Interviewer: A phenylalanine in one of the target's loops lies among several of the binder's side chains. The target is a LexA family protein from Vagococcus, possibly a single domain, and the binder is an 87-residue minibinder.

Target: MNKANSEPTDKMVNVLEVISNFIDDEGYPPSIRDLCDLCFLKSTSAVHQYLDRLESRELIIRIPKVSRGLTITEKGKDILKQKNLASAENTN

Starting binder: QDPYDLSPLRTRLYNKLYRKYIKDEKLKKEFWEYFYKNGPPESKEPDEPPPNEVIAYFQAKFLLKKGLITEEELKEEEEKEEEKENQ

Predicted starting complex, target first:
Amino acid sequence: MNKANSEPTDKMVNVLEVISNFIDDEGYPPSIRDLCDLCFLKSTSAVHQYLDRLESRELIIRIPKVSRGLTITEKGKDILKQKNLASAENTN
Amino acid sequence: QDPYDLSPLRTRLYNKLYRKYIKDEKLKKEFWEYFYKNGPPESKEPDEPPPNEVIAYFQAKFLLKKGLITEEELKEEEEKEEEKENQ
């Protein structure tokens, strides 16, 4: 099984959710520093590790050398939709 | 009911309100100190993020404690978001 098809961890999904909500609310992607602050990650190195993991699973696309160059893929949106449907079922 | 068991809607909203009011580095540092003092114990694993709903819960409490938003204003914002989602 290649990495692109493996399940993301709960922590990876948490970071992905923050990225998605930021884009939806602000209309532009978060910076590395934004993610440090919003995810309570102690270093930009930790943020890069999570972004690498998300990218390797094809949940985001990064644009090299572009500040705020993050895009969530359709696969990434599907992962978050599954999470939100599970929460909605418990509420309804 | 578990106070950390926030809906995705409230989690997103509290994060958005935090970003609106907490803009300078001093306030961000104050929130980090508040969270570490009052929140759950740090993870054993380095560089492991807390759950989003836990962060959001304390973001809202911090905004209220600092007087940056009132309980009434917070409820008003929650009602707006619920109307968008639930009709």

What surrounds that phenylalanine?

Designer: It is the target's F40, contacted by the binder's F31, W32, F35, P50 and I55. Elsewhere, the binder's first helix faces the target's acidic D25 and E26. All structures and binding effects here are predictions from modelled interfaces, not measurements.

Interviewer: The binder's W32 rests on the target's F40. My colleague expects W32H to bind more poorly. Do you agree?

Designer: No, it is predicted to bind more strongly and becomes the running best. H32 keeps F40 and hydrogen-bonds to the side chain and backbone of the target's D37. A smaller, polar ring probably suits this boundary between aromatic and acidic surfaces.

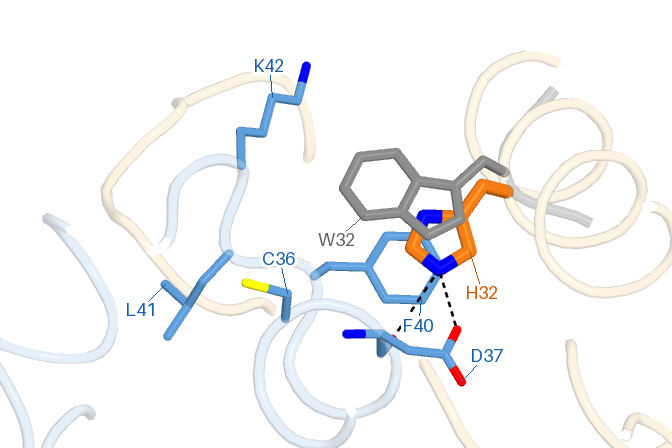
W32H near the target's D37 and F40, with the old side chain gray, the new one orange and target residues blue. The close-ups each come from a single predicted structure, whose polar contacts are dashed; a bond that most other predictions lack is treated as absent in the text.

Interviewer: The binder's Y18 hydrogen-bonds to D37 and touches L38, while its P49 meets the target's K11, C39, L41 and Y50. Do Y18L and P49L push predicted affinity up or down?

Designer: Sharply down. L49 adds the target's V15, but L18 retains only L38, and H32 loses a hydrogen bond to D37. Leaving that aspartate short of partners may be the cost, though neither mutation is isolated.

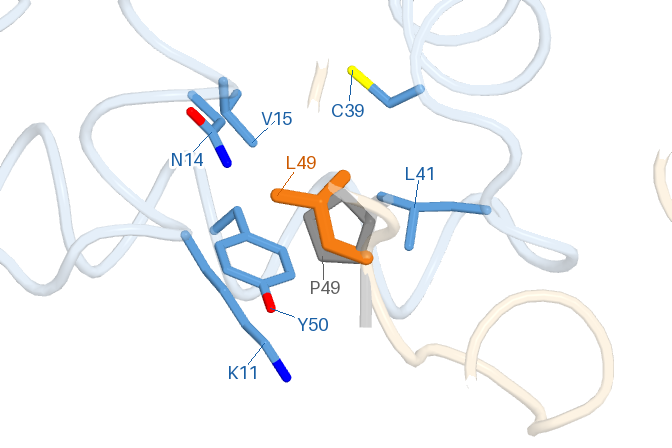
P49L beside the target's K11, V15, C39, L41 and Y50.

Interviewer: The binder's Y18 and H32 bond to D37, its D47 grazes the target's L41, A46 and Y50, and its E48 pairs with K11. Is binding lost with Y18F, H32R, D47M and E48R?

Designer: Yes, predicted binding declines steeply. M47 reaches A46 and Y50, but F18 has no stable contact, R32 keeps only F40, and R48 puts a positive charge against K11. The lost polar pairings likely add up.

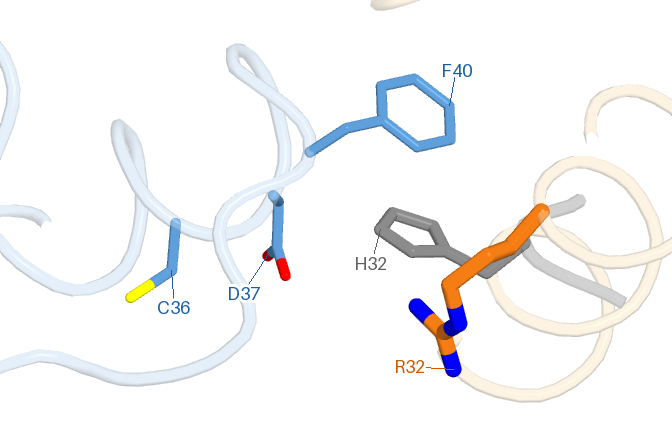
H32R beside the target's D37 and F40.

Interviewer: The binder's R12 forms a salt bridge with D25, R19 with D25 and E26, and E48 with K11. Its Y36 brushes the target's K42. Will R12L, R19Q, Y36F and E48Q strengthen engagement?

Designer: No, the modelled binding is weaker. L12 touches the target's N21, and Q19 its F22 and L38, while F36 and Q48 make little contact. Those salt bridges all disappear, a plausible cause.

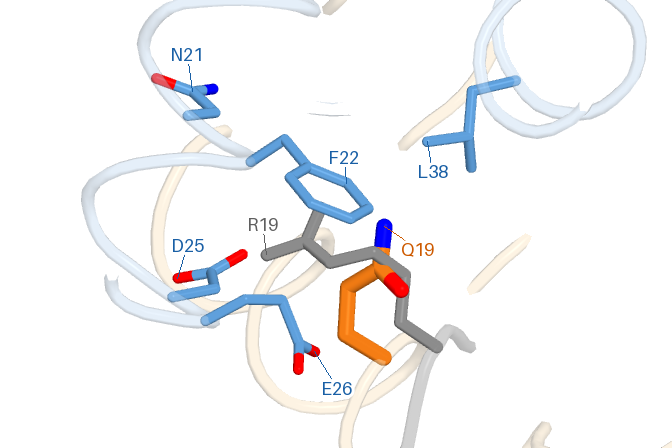
R19Q among the target's F22, D25, E26 and L38.

Interviewer: H32 holds D37 and F40, and the binder's N52 hydrogen-bonds to the target's E17 and N14 backbone. What is the impact of H32I with N52Q?

Designer: Predicted binding strength decreases greatly. I32 keeps only F40, Q52 shifts onto the target's V18, and Y18 lets go of D37. Isoleucine offers no hydrogen-bonding side chain, and glutamine may be too long for asparagine's partners.

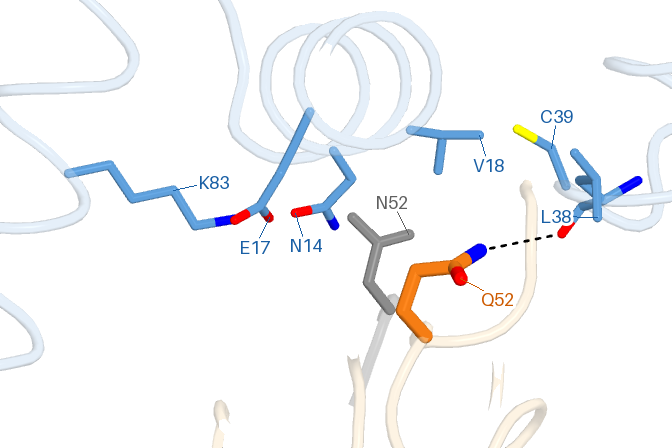
N52Q near the target's N14, E17 and V18.

Interviewer: The binder's N15 hardly reaches L38, and P49 sits against K11, C39, L41 and Y50. Is my colleague right to expect poorer binding from N15S with P49V?

Designer: No, predicted binding improves, and both carry forward. S15 still only skims L38, while V49 trades C39 for the target's V15. Valine may fit well, but leucine reached V15 too, so that contact alone is not a clear explanation.

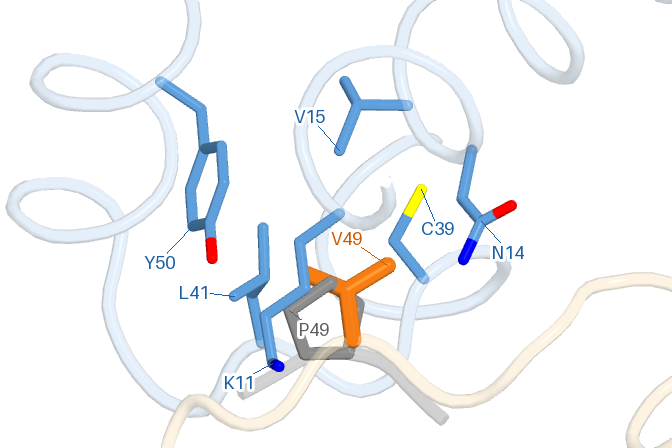
P49V beside the target's K11, V15, C39, L41 and Y50.

Interviewer: The binder's R12 lies against N21 and pairs with D25. Does R12K move affinity up or down?

Designer: Neither, the prediction suggests, so the running best keeps arginine. K12 retains those contacts and adds a salt bridge to the target's D24. Either positive side chain seems adequate.

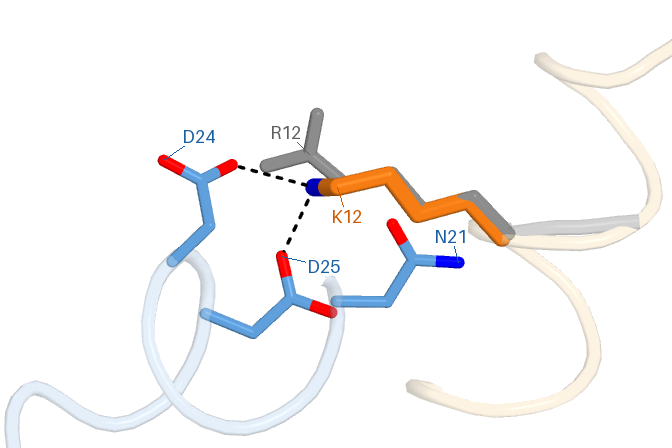
R12K facing the target's N21, D24 and D25.

Interviewer: The binder's K16 touches D25. Is binding lost with K16E?

Designer: Yes, the predicted drop is large. E16 places a negative charge beside D25, so repulsion is a candidate. Other contacts shift too, including R12's packing on D25 and F31's on F40, which both vanish, so the cause may be broader.

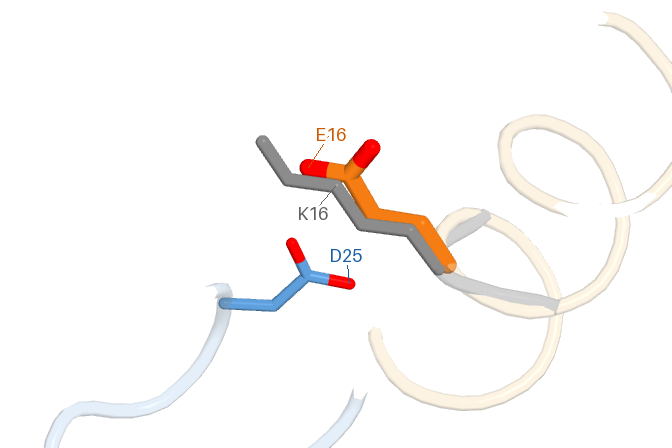
K16E beside the target's D25.

Interviewer: The binder's T11 has no steady contact, R12 pairs with D25, S15 skims L38, and I55 touches F40. Will T11V, R12K, S15F and I55Y let it engage more strongly?

Designer: Yes, in the prediction, and this variant becomes the running best. V11 still lacks steady contact, and K12 pairs with D24 and D25. F15 covers the target's V18 and L38, while Y55 spans L38 and F40 and hydrogen-bonds to the D37 backbone. Since R12K alone was neutral, added hydrophobic packing is a reasonable guess.

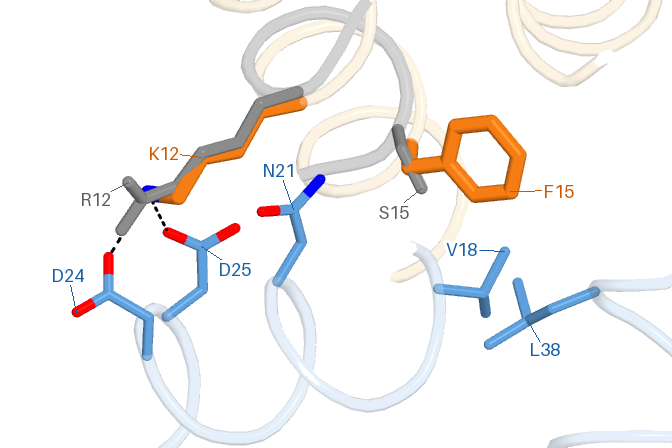
R12K and S15F near the target's V18, N21, D24, D25 and L38.

Interviewer: Given that hydrogen bond from Y55, what is the impact of Y55F?

Designer: Predicted binding is essentially unaffected, and tyrosine stays. F55 loses the bond but keeps L38 and F40, suggesting the hydroxyl is dispensable.

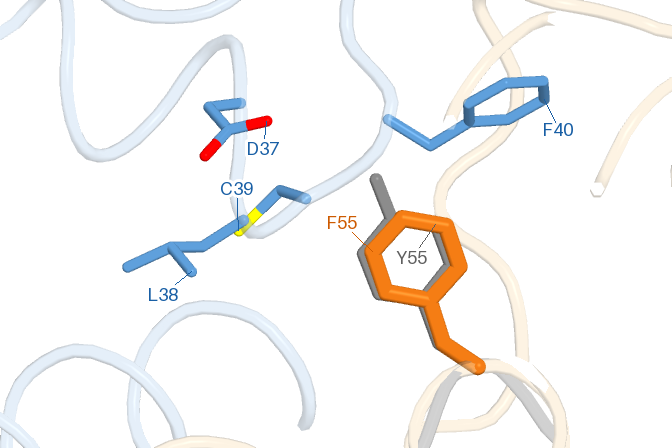
Y55F beside the target's D37, L38 and F40.

Interviewer: K16 still touches D25. My colleague expects K16E to weaken this running best. Is that so?

Designer: No, predicted binding is comparable, and lysine stays. E16 again sits near the like-charged D25, so repulsion alone cannot explain the earlier drop. Perhaps the newer packing makes the interface more tolerant, but the contacts don't settle it.

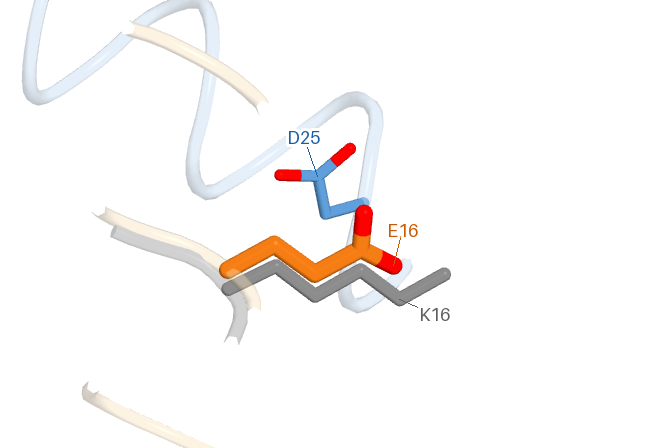
K16E next to the target's D25.

Interviewer: The binder's K12 pairs with D24 and D25, and R19 with D25 and E26. Do K12E and R19K send predicted affinity up or down?

Designer: Far down. No reliable bound arrangement emerges, so there are no contacts to interpret. R19K preserves charge, which makes glutamate facing aspartates the likelier problem, though that remains an inference.

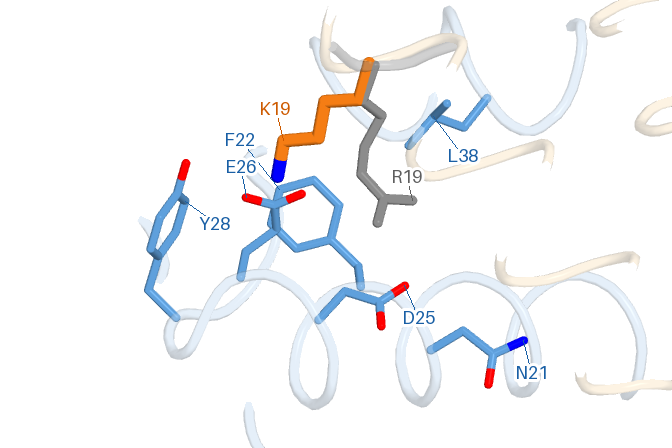
R19K, laid onto the earlier design's pose, near the target's F22, D25, E26 and L38.

Interviewer: K12 and R19 hold that acidic patch, and the binder's F35 and P50 rest on F40. Is binding lost with K12P, R19I, F35M and P50I?

Designer: Yes, predicted binding falls heavily. M35 and I50 keep F40, but P12 only brushes N21, and I19 touches E26 and L38 without a charge. The salt bridges at both positions go, and proline may also distort the helix.

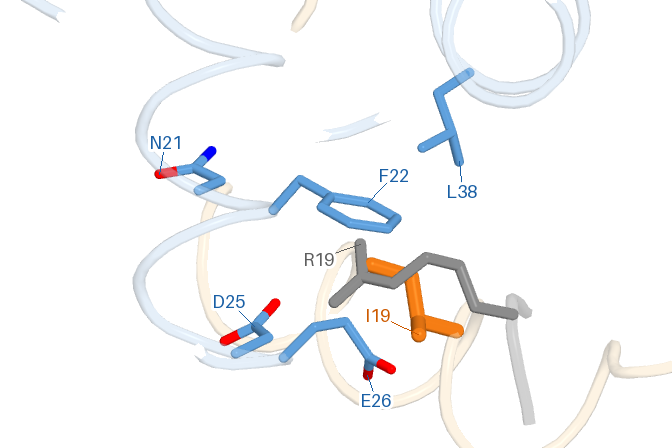
R19I near the target's F22, D25, E26 and L38.

Interviewer: K12 pairs with D24 and D25, and F15 covers V18 and L38. Will K12Q with F15V engage the target more strongly?

Designer: No, much less strongly in the model. Q12 keeps N21 and hydrogen-bonds to D25, V15 on the binder scarcely reaches L38, and R19 loses its D25 salt bridge. Reduced charge and reduced bulk could both contribute.

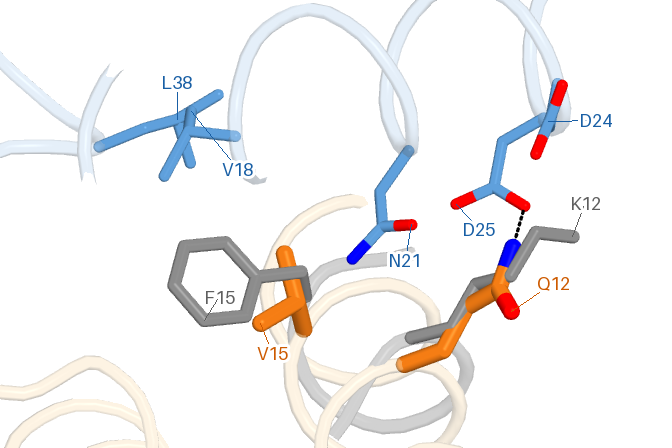
K12Q and F15V near the target's V18, N21, D24, D25 and L38.

Interviewer: On the binder, F15 covers V18 and L38, K16 touches D25, D47 touches A46, and V49 meets K11, V15, C39, L41 and Y50. What is the impact of F15M, K16Q, D47E and V49M?

Designer: Predicted binding strength decreases. M15 loses L38, Q16 hydrogen-bonds to D25, E47 merely grazes Y50, and M49 adds the target's N14. H32 also loses its bond to the D37 backbone. The flexible methionines may fit less snugly, but no single mutation can be blamed.

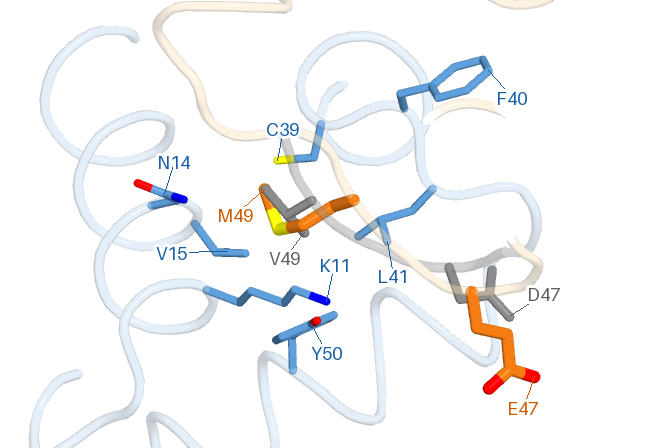
V49M and D47E near the target's K11, N14, V15, L41 and Y50.

Interviewer: K12 pairs with D24 and D25, and H32 holds D37 and F40. My colleague expects K12D with H32N to bind more poorly. Your opinion?

Designer: The prediction agrees, by a wide margin, and gives no trustworthy pose. As with K12E, an acid facing aspartates is suspect, though losing the histidine may matter too.

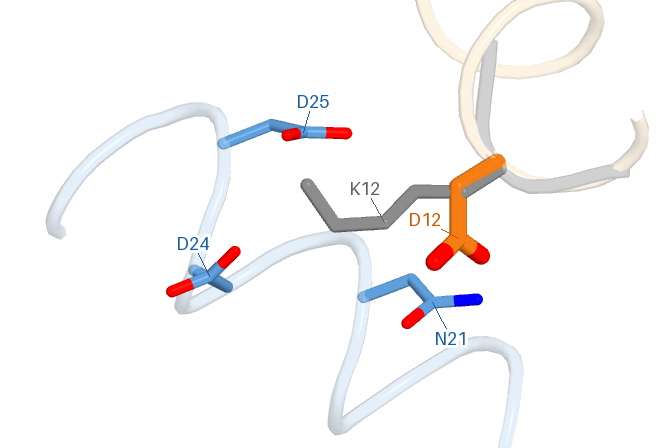
K12D, laid onto the earlier design's pose, facing the target's N21, D24 and D25.

Interviewer: Which design comes out best overall?

Designer: The one carrying T11V, R12K, N15F, W32H, P49V and I55Y relative to the start. It is predicted to bind far better than the starting binder, with a confidently modelled interface.

Final binder: QDPYDLSPLRVKLYFKLYRKYIKDEKLKKEFHEYFYKNGPPESKEPDEVPPNEVYAYFQAKFLLKKGLITEEELKEEEEKEEEKENQ

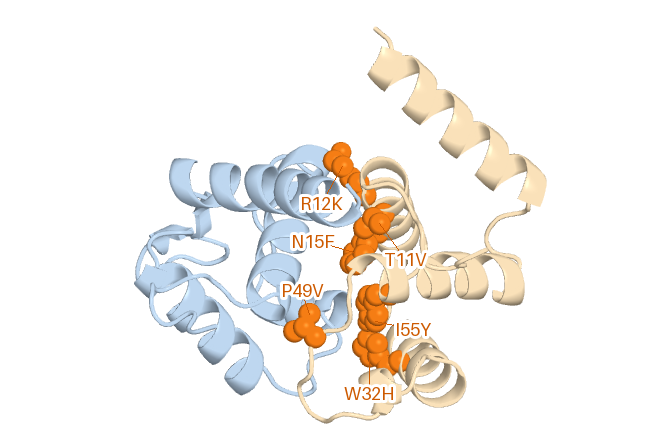
The whole final complex, target pale blue and binder pale orange, with side chains that differ from the start as orange spheres.

Interviewer: What does this target want from a binder?

Designer: The predictions favor positive side chains at binder positions 12 and 19, facing the target's D24, D25 and E26. Lysine or arginine serves at 12. They favor hydrogen-bond donors around the target's D37, supplied by Y18 and H32, with the histidine having the clearest individual support.

The best model covers the target's V18, L38 and F40 with rings: phenylalanine at binder positions 15 and 35, proline at 50, and tyrosine or phenylalanine at 55. It places a compact valine at 49, glutamate at 48 against the target's K11, and asparagine at 52 against its N14 and E17.

The predictions discourage acidic or neutral residues at 12, removing D37's partners, and giving up the ring at 15, although those warnings come from combined mutations. An acid at 16 is a risk that depends on the rest of the design.